# Fitting a nanobody to a charged and greasy site on Mettl21d

This site on Mettl21d, a protein from Neoptera, mixes acidic side chains and arginines with exposed backbone and patches of aromatic and aliphatic surface. A binder has to cover the nonpolar parts while finding partners for the polar groups it takes away from water. The binder here is a nanobody (VHH). Every structure and binding effect described is computed rather than measured.

Target sequence, possibly a single domain of the protein: MESGIFTRIFEVETREKSLTLYQQQVGDVSCVVWDAALVLAKYLDHLCQVEGFGDKWLEEKKVLELGAGTGCVGMTAACLGAHVVMTDLESTMPILRKNISMNEEQWRDSGTARAEVLDWESNLDLDFSPDIVLLADCVYYQKSIHPLLNTLEHLCRSSPTTLAILCQEERDTPGQIPVWKEFLVNLMSKFHLEYIPLEKQHPRYSCEDIHLIHLKPLDP

Starting nanobody: EVQLVESGGGLVQPGGSLRLSCAASGFTFSHYALSWVRQAPGKGLEWVATIRSKLSLTDYVDSVKGRFTISRDNAKKSLYLQMNSLRAEDTAVYYCAASLGGHFIPDLDDYYRGQGTLVTVSS

Co-folded model of the target and the binder:
Amino acid sequence: MESGIFTRIFEVETREKSLTLYQQQVGDVSCVVWDAALVLAKYLDHLCQVEGFGDKWLEEKKVLELGAGTGCVGMTAACLGAHVVMTDLESTMPILRKNISMNEEQWRDSGTARAEVLDWESNLDLDFSPDIVLLADCVYYQKSIHPLLNTLEHLCRSSPTTLAILCQEERDTPGQIPVWKEFLVNLMSKFHLEYIPLEKQHPRYSCEDIHLIHLKPLDP
Amino acid sequence: EVQLVESGGGLVQPGGSLRLSCAASGFTFSHYALSWVRQAPGKGLEWVATIRSKLSLTDYVDSVKGRFTISRDNAKKSLYLQMNSLRAEDTAVYYCAASLGGHFIPDLDDYYRGQGTLVTVSS
Repeated sequence: MESGIFTRIFEVETREKSLTLYQQQVGDVSCVVWDAALVLAKYLDHLCQVEGFGDKWLEEKKVLELGAGTGCVGMTAACLGAHVVMTDLESTMPILRKNISMNEEQWRDSGTARAEVLDWESNLDLDFSPDIVLLADCVYYQKSIHPLLNTLEHLCRSSPTTLAILCQEERDTPGQIPVWKEFLVNLMSKFHLEYIPLEKQHPRYSCEDIHLIHLKPLDP
Repeated sequence: EVQLVESGGGLVQPGGSLRLSCAASGFTFSHYALSWVRQAPGKGLEWVATIRSKLSLTDYVDSVKGRFTISRDNAKKSLYLQMNSLRAEDTAVYYCAASLGGHFIPDLDDYYRGQGTLVTVSS
């Protein structure tokens, strides 16, 4: 079996830390880092420089990431001082755990990170009430829309102060347009959506077709 | 109708350079990640480089880093590969590919690929 592993250096600018993101060109979509993950990770770091958030805005926060893939977003949060649980399917664990292991020194003195298997179609059984829920590019398969929404709603209603931050690339292919539209309609029926404008995002890692959205559940 | 047409291949000596081009039509070019893949004689497909649709970021297979440069011109609907310091092992048919999302994933059967252009590196 030939190694198809390649790497990308990712800078956590406010901490002067570098992550080496290990990726693989075969198999599952979760084996490569997607643009939405880069946008979200840069956004978390960027917020350290924004009035109202501040340099320590993620310090000591309990963070749960859905669909972590290679772990770019969750590892960035750990570098920023968070206690992070990165979740994905069993099949993703080899690449996700490799990335965590290879980069652990970058957050050892500031935050924590671990990987856990979470299937959105299973009962959620995490003994975990997050302060922040993160998801990047999780909306891809039509069959996953409702399991993802149920998981997201369960997590965000576990505490009245839980904030979810969603980052999603809007793709204009025929197969993806209806998936995103169906997800968005259902999301709006359950959550307040605050779209983050480009001028409030990272100046280079931002794009009109990649949405950053803050989510809070609608009042019962 | 989708078309991807590669050009610029040829015979070149080791250490030489070539510039490959790919002209695209039939889809919204700026919304796709674009890749070069190659197939050496008797071998399977090998991914070479990708340029992303949204952030214009690039990735390369290790064997070509520092020697090859991928670029795109969305106005001309064209993808390019500048190949410098060519080696005999770079001999292959080079294909242009366009794919969903931000990267090429060959196992997902959701990409377009051209007919290829032959690059031969020999003394």

Numbering runs sequentially along each chain and follows no antibody scheme. Each design is made from the best one so far, called the reference, and compared with it. The starting nanobody is the first reference.

## 1. L100M/H103L/F104Y/P106L

All four replacements lie in CDR3. Leu100 rests on target Thr173, and His103 lies against target Phe6 and Val32. Target Gln25 forms hydrogen bonds with the binder's His103 and Phe104 backbone, and also touches its Pro106.

Predicted affinity is about unchanged, so the reference stays. Met100 keeps the Thr173 contact, but Leu103 disengages and Leu106 only grazes Gln25. Tyr104 takes over the contacts with target Phe6 and Val32, which may offset the losses.

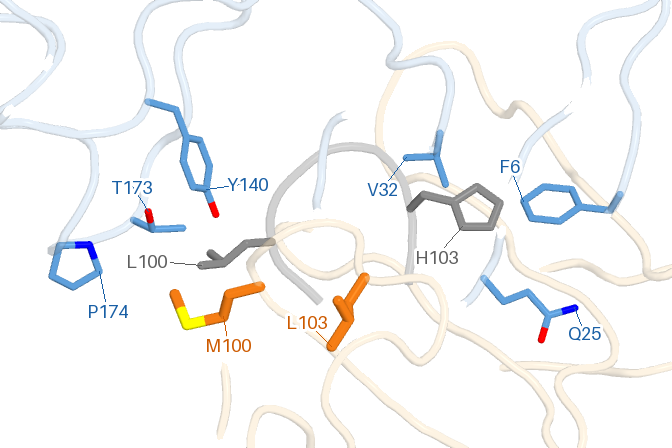
L100M and H103L near target Phe6, Gln25, Val32 and Thr173, with old side chains gray, new ones orange and target residues blue. Each close-up shows one of several predicted models, with close polar atoms joined by dashes; a bond that most other predictions lack is treated as absent in the text.

## 2. K54G/H103R

Lys54 in CDR2 lies among target Glu169, Cys207, Asp209 and Ile210, forming a salt bridge with Asp209. His103 in CDR3 meets target Phe6, Gln25 and Val32.

The pair brings a large predicted loss and is dropped. The variant cannot be placed reliably on the target. Glycine would give up both the charge and the packing of lysine, though the arginine could also contribute to the loss.

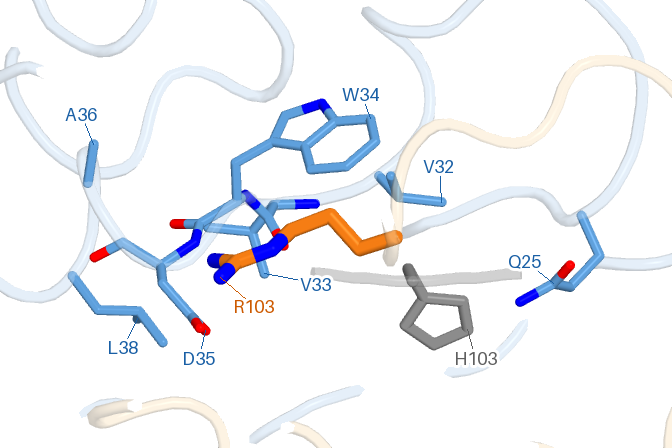
H103R laid onto the earlier design's pose, beside target Gln25, Val32, Trp34 and Asp35.

## 3. D107L/D110T

Two CDR3 aspartates lose their charge. Asp107 hydrogen-bonds to the backbone of target Gly27, while Asp110 only brushes target Tyr140.

This design ranks level with the reference, which is retained. Leu107 skims target Val26, Thr110 finds no lasting partner, and binder Leu108 leaves target Val29. Neither carboxylate appears essential.

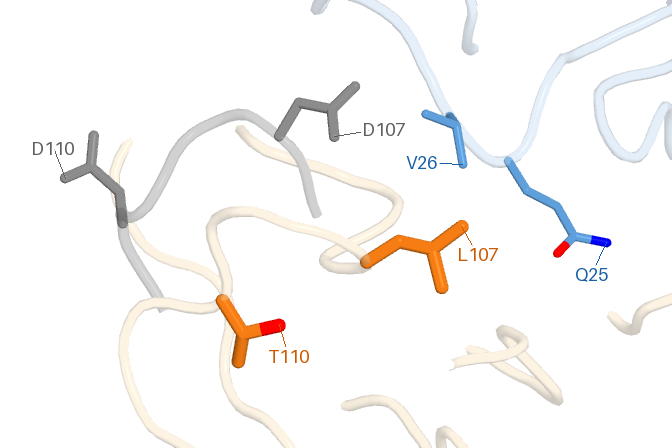
D107L and D110T near target Gln25 and Val26, with the old binder laid onto the new pose.

## 4. G101L

Gly101 in CDR3 has no side chain to offer and makes only glancing contact with target Trp34 and Arg171.

Predicted affinity rises, and G101L enters the reference. Leu101 settles against target Trp34 and Tyr140, and its backbone hydrogen-bonds to Arg171. Binder His103 also gains contact with Trp34. The likely benefit is that leucine fills space beside the aromatic rings and shields their nonpolar surface from water.

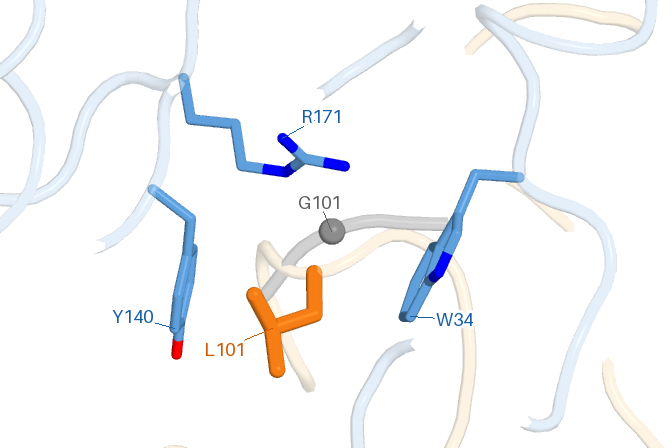
G101L with target Trp34, Tyr140 and Arg171.

## 5. S99Q

Ser99, near the start of CDR3, has no persistent contact with the target.

Computed binding holds steady, and the replacement is not kept. Gln99 does not engage the target either. The backbone hydrogen bond from binder Leu101 to target Arg171 disappears at no evident cost, suggesting that the leucine helps mainly through packing.

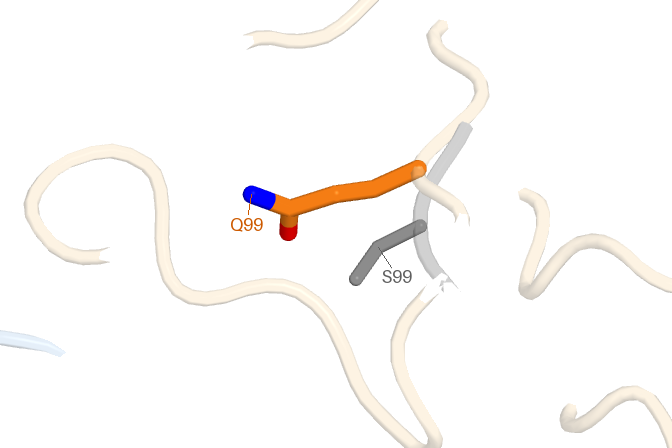
S99Q, with no target residue close enough to be drawn.

## 6. I105L/D110S

In the current reference, Ile105 of CDR3 leans on target Trp34, and Asp110 of the same loop has no steady partner.

There is neither a clear predicted gain nor a loss, and the reference stands. Leu105 keeps Trp34 and adds target Gln25 and Val32, while binder His103 loses its hydrogen bond to Gln25. The wider packing and the lost bond may roughly cancel. Ser110 stays out of contact.

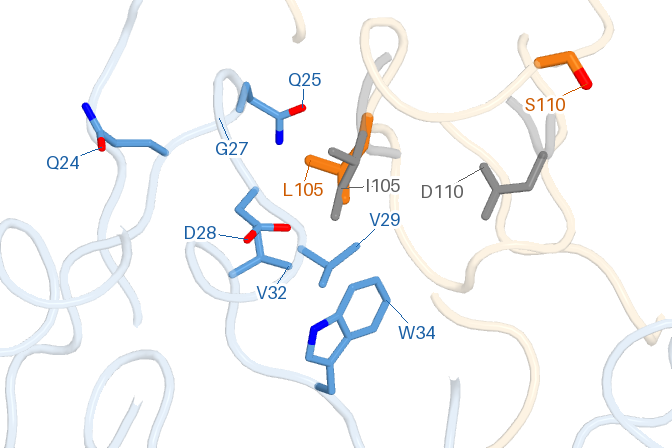
I105L and D110S with target Gln25, Val29, Val32 and Trp34.

## 7. L55T

Leu55 in CDR2 nestles against target Asp35, Val39 and Tyr205. Threonine is shorter, branches closer to the backbone and carries a hydroxyl.

Computed binding goes down sharply, so leucine stays. Thr55 touches and hydrogen-bonds to Asp35 but no longer reaches Val39 or Tyr205. The new polar bond, even with added packing by binder Trp47 and Arg52, apparently cannot repay the lost hydrophobic contact.

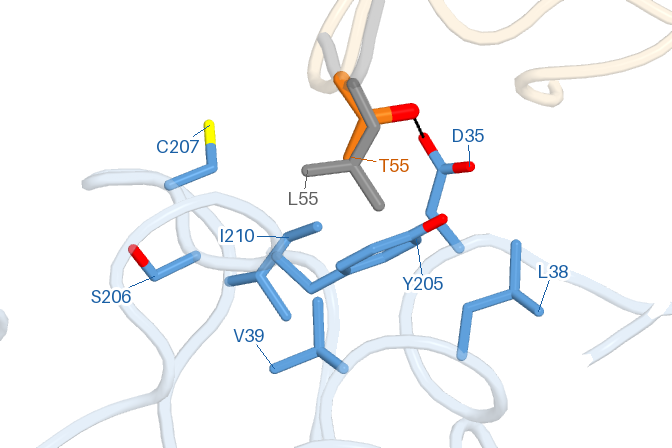
L55T with target Asp35, Leu38, Val39 and Tyr205.

## 8. D59P/D107N

Asp59 in CDR2 touches target Phe6 and forms a salt bridge with target Arg8. Asp107 in CDR3 now sits at the very edge of target Val26 and Gly27.

The design ranks far lower and is set aside, with no dependable model of the complex. Since position 107 tolerates leucine in design 3, proline is the likelier cause: it removes the charge facing Arg8 and may distort the backbone. Neither replacement is tested alone, however.

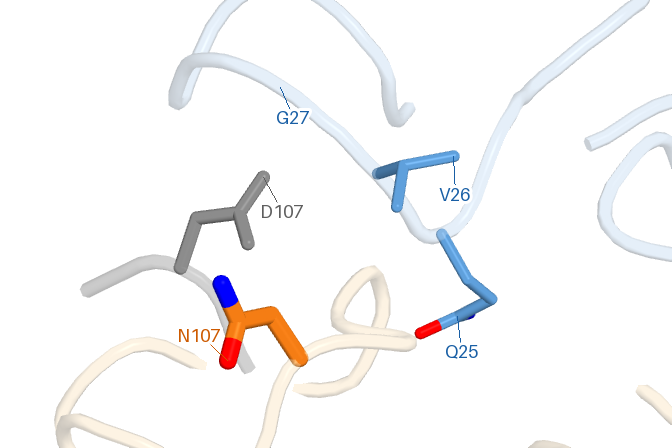
D107N laid onto the earlier design's pose, near target Gln25, Val26 and Gly27.

## 9. P106F

Pro106 in CDR3 makes only marginal contact with target Gln25.

Predicted affinity hardly moves, leaving the reference as it is. Phe106 lies against Gln25 and their backbones share a hydrogen bond, while binder Asp107 gains contact with target Gly27. These added contacts do not explain the flat result.

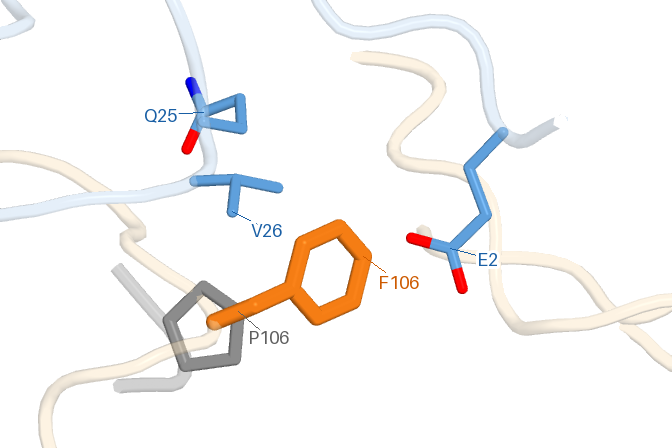
P106F with target Glu2, Gln25 and Val26.

## 10. R52S/L57T

Arg52 in CDR2 forms a salt bridge with target Asp35 and hydrogen-bonds to the backbone of target Val33, but it also sits near the positive charge of target Arg8. Leu57, in the same loop, rests against that Arg8.

The result is a predicted gain, and both replacements are carried forward. Ser52 hydrogen-bonds to Asp35, while Thr57 bonds to Arg8 and Asp35 and touches target Leu38. Contacts shift elsewhere too: binder Asp59 gains a hydrogen bond to target Gln23, and binder Lys54 loses its salt bridge to target Asp209. Small hydroxyl side chains plausibly relieve the repulsion while still serving the target's charged groups, though the credit belongs to the pair.

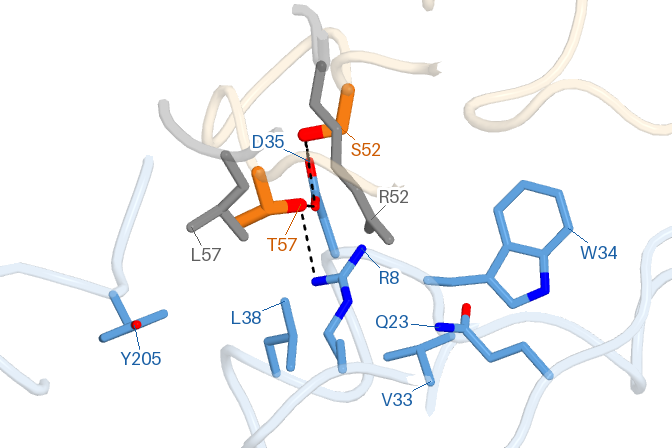
R52S and L57T with target Arg8, Val33, Asp35 and Leu38.

## 11. S30R/H31S/K54R/I105D

In CDR1, Ser30 has no stable contact and His31 hydrogen-bonds to target Asp172. Lys54 in CDR2 now pairs with target Glu169, and Ile105 in CDR3 touches target Val29 and Trp34.

Computed binding goes up, making this design the reference. Arg30 forms salt bridges with target Asp172 and Asp209, and Ser31 bonds to the side chain and backbone of Asp172. Arg54 keeps the lysine's packing, bridges Glu169 and Asp209, and bonds to the backbone of target Glu170. Asp105 moves to target Gln25 and Val26 and, like binder His103, bonds to the backbone of target Gly27. Better charge pairing with the acidic cluster is a reasonable explanation, but no single replacement is isolated.

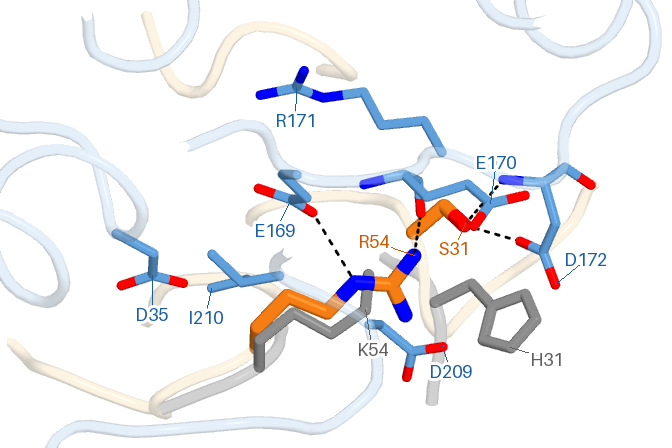
K54R and H31S with target Glu169, Glu170, Asp172 and Asp209.

## 12. S52N

Ser52 in CDR2 hydrogen-bonds to target Asp35. Asparagine is also polar but takes up more room.

Predicted affinity falls, and serine remains. Asn52 presses against Asp35 and bonds instead to the backbone of target Val33, as the original arginine does. A short hydroxyl side chain seems to fit beside this carboxylate better than either longer residue.

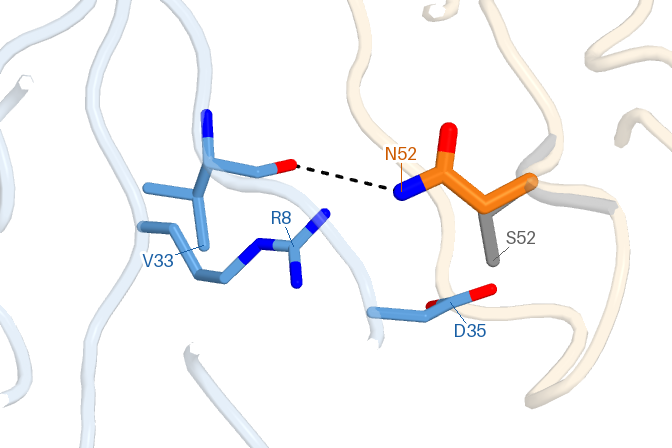
S52N with target Arg8, Val33 and Asp35.

## 13. R30H/L55Y/T57W/H103G

Arg30 in CDR1 pairs with target Asp172 and Asp209. In CDR2, Leu55 covers target Asp35, Leu38 and Val39, and Thr57 meets target Arg8 and Leu38. His103 in CDR3 lies along the target loop from Gln25 to Val29, bonding to its backbone.

A large predicted loss follows, and nothing is kept. No trustworthy binding geometry emerges. The aromatic rings may crowd CDR2 while the other replacements weaken polar contacts, but these effects cannot be separated.

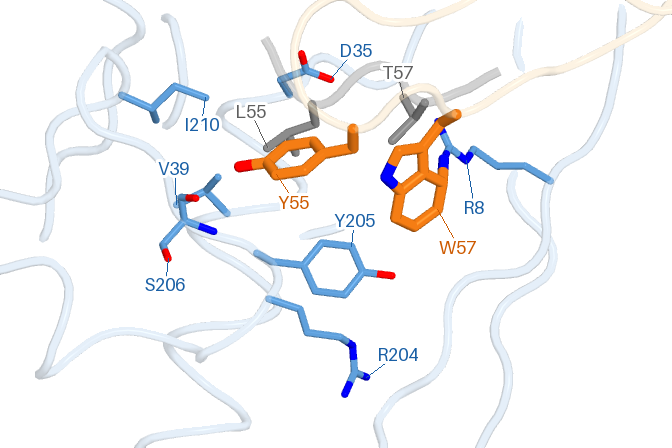
L55Y and T57W with target Arg8, Asp35, Val39 and Tyr205.

## 14. L55K

Leu55 in CDR2 sits on the target helix bearing Asp35, Leu38 and Val39, with its backbone hydrogen-bonded to Asp35.

With lysine, the design ranks far lower, and the reference is unchanged. Its placement on the target is too uncertain to assign contacts. Despite the nearby aspartate, a charge is probably costly on this nonpolar patch, in keeping with the loss predicted for threonine.

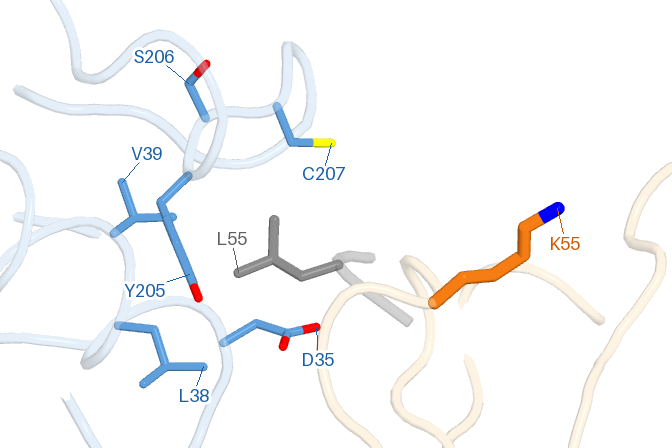
L55K laid onto the earlier design's pose, with target Asp35, Leu38, Val39 and Tyr205.

## 15. D59W/L100Y

Asp59 in CDR2 touches target Phe6, pairs with target Arg8 and hydrogen-bonds to target Gln23. Leu100 in CDR3 rests on target Tyr140 and Arg171.

Predicted affinity falls steeply, so neither replacement is adopted. Trp59 adds contact with target Val32 and Trp34, and Tyr100 bonds to target Arg171 and Gln176. However, Arg8 loses both the salt bridge and its bond to binder Thr57, and binder Leu55 comes away from target Leu38 and Val39. The added bulk may unseat CDR2 contacts that are worth more than the new ones.

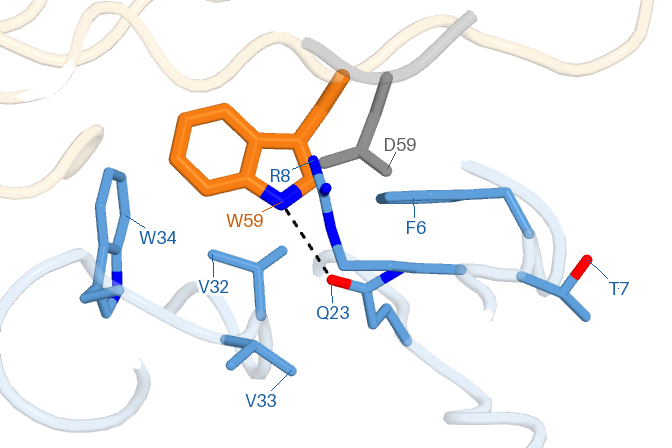
D59W with target Phe6, Arg8, Gln23, Val32 and Trp34.

## 16. S31W/R54Y/L101F/F104T

Ser31 in CDR1 bonds to target Asp172, and Arg54 in CDR2 bridges target Glu169 and Asp209. In CDR3, Leu101 contacts target Val29, Trp34 and Tyr140, while the Phe104 backbone bonds to target Gln25.

Computed binding goes far down, and the reference holds. The complex cannot be modelled with confidence. Losing the charge at position 54 and forcing rings into fitted spaces are both possible causes.

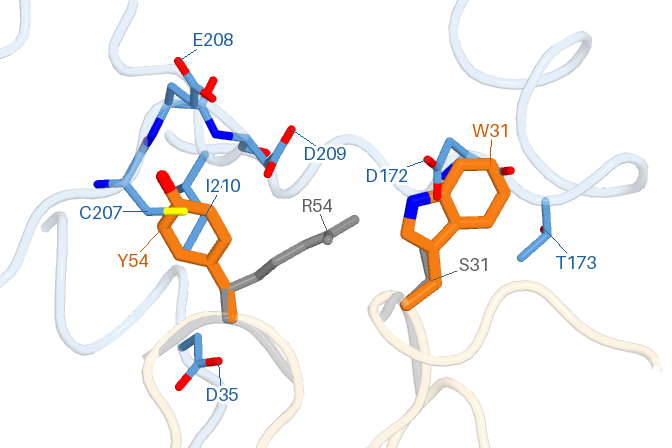
R54Y and S31W laid onto the earlier design's pose, with target Asp35, Asp172, Asp209 and Ile210.

## The final design

Design 11 is the best overall. It carries S30R/H31S/R52S/K54R/L57T/G101L/I105D, ranks far higher than the starting nanobody and has a confidently predicted interface.

Final sequence: EVQLVESGGGLVQPGGSLRLSCAASGFTFRSYALSWVRQAPGKGLEWVATISSRLSTTDYVDSVKGRFTISRDNAKKSLYLQMNSLRAEDTAVYYCAASLLGHFDPDLDDYYRGQGTLVTVSS

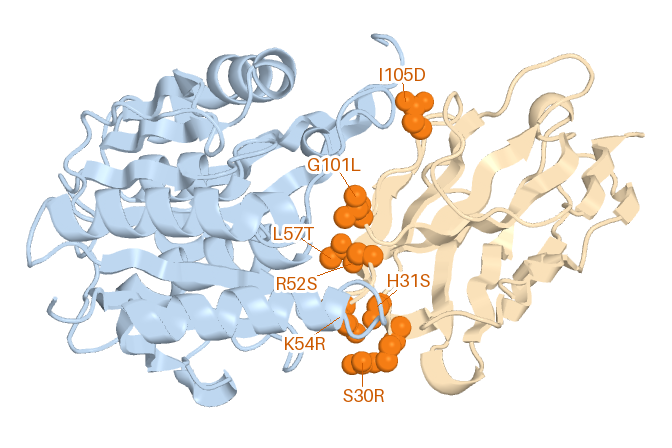
The whole final complex, with the target pale blue, the binder pale orange and side chains that differ from the start as orange spheres.

## What this target wants from a binder

The predictions favor leucine at two binder positions: 55, against target Leu38 and Val39, and 101, against target Trp34 and Tyr140. Single replacements support both. They also favor a small hydroxyl side chain at binder position 52, facing target Asp35, with Thr57 alongside it bonding to target Arg8.

Around these, the favored design matches charge to charge. Binder Arg30 and Arg54, with Ser31, face the target's acidic Glu169, Asp172 and Asp209, while binder Asp59 pairs with target Arg8. The evidence for these positions comes from combined replacements. Binder residues 103 to 105 offer hydrogen bonds to the target loop around Gln25, although this part of CDR3 accepts several chemistries, and the replacements tried at 99, 106 and 110 make little difference.

The predictions disfavor a polar or charged residue at binder position 55 and asparagine at 52. Combinations that remove the charge at 54 or 59, or put large aromatic rings into CDR2, all rank far lower, even where they create new contacts.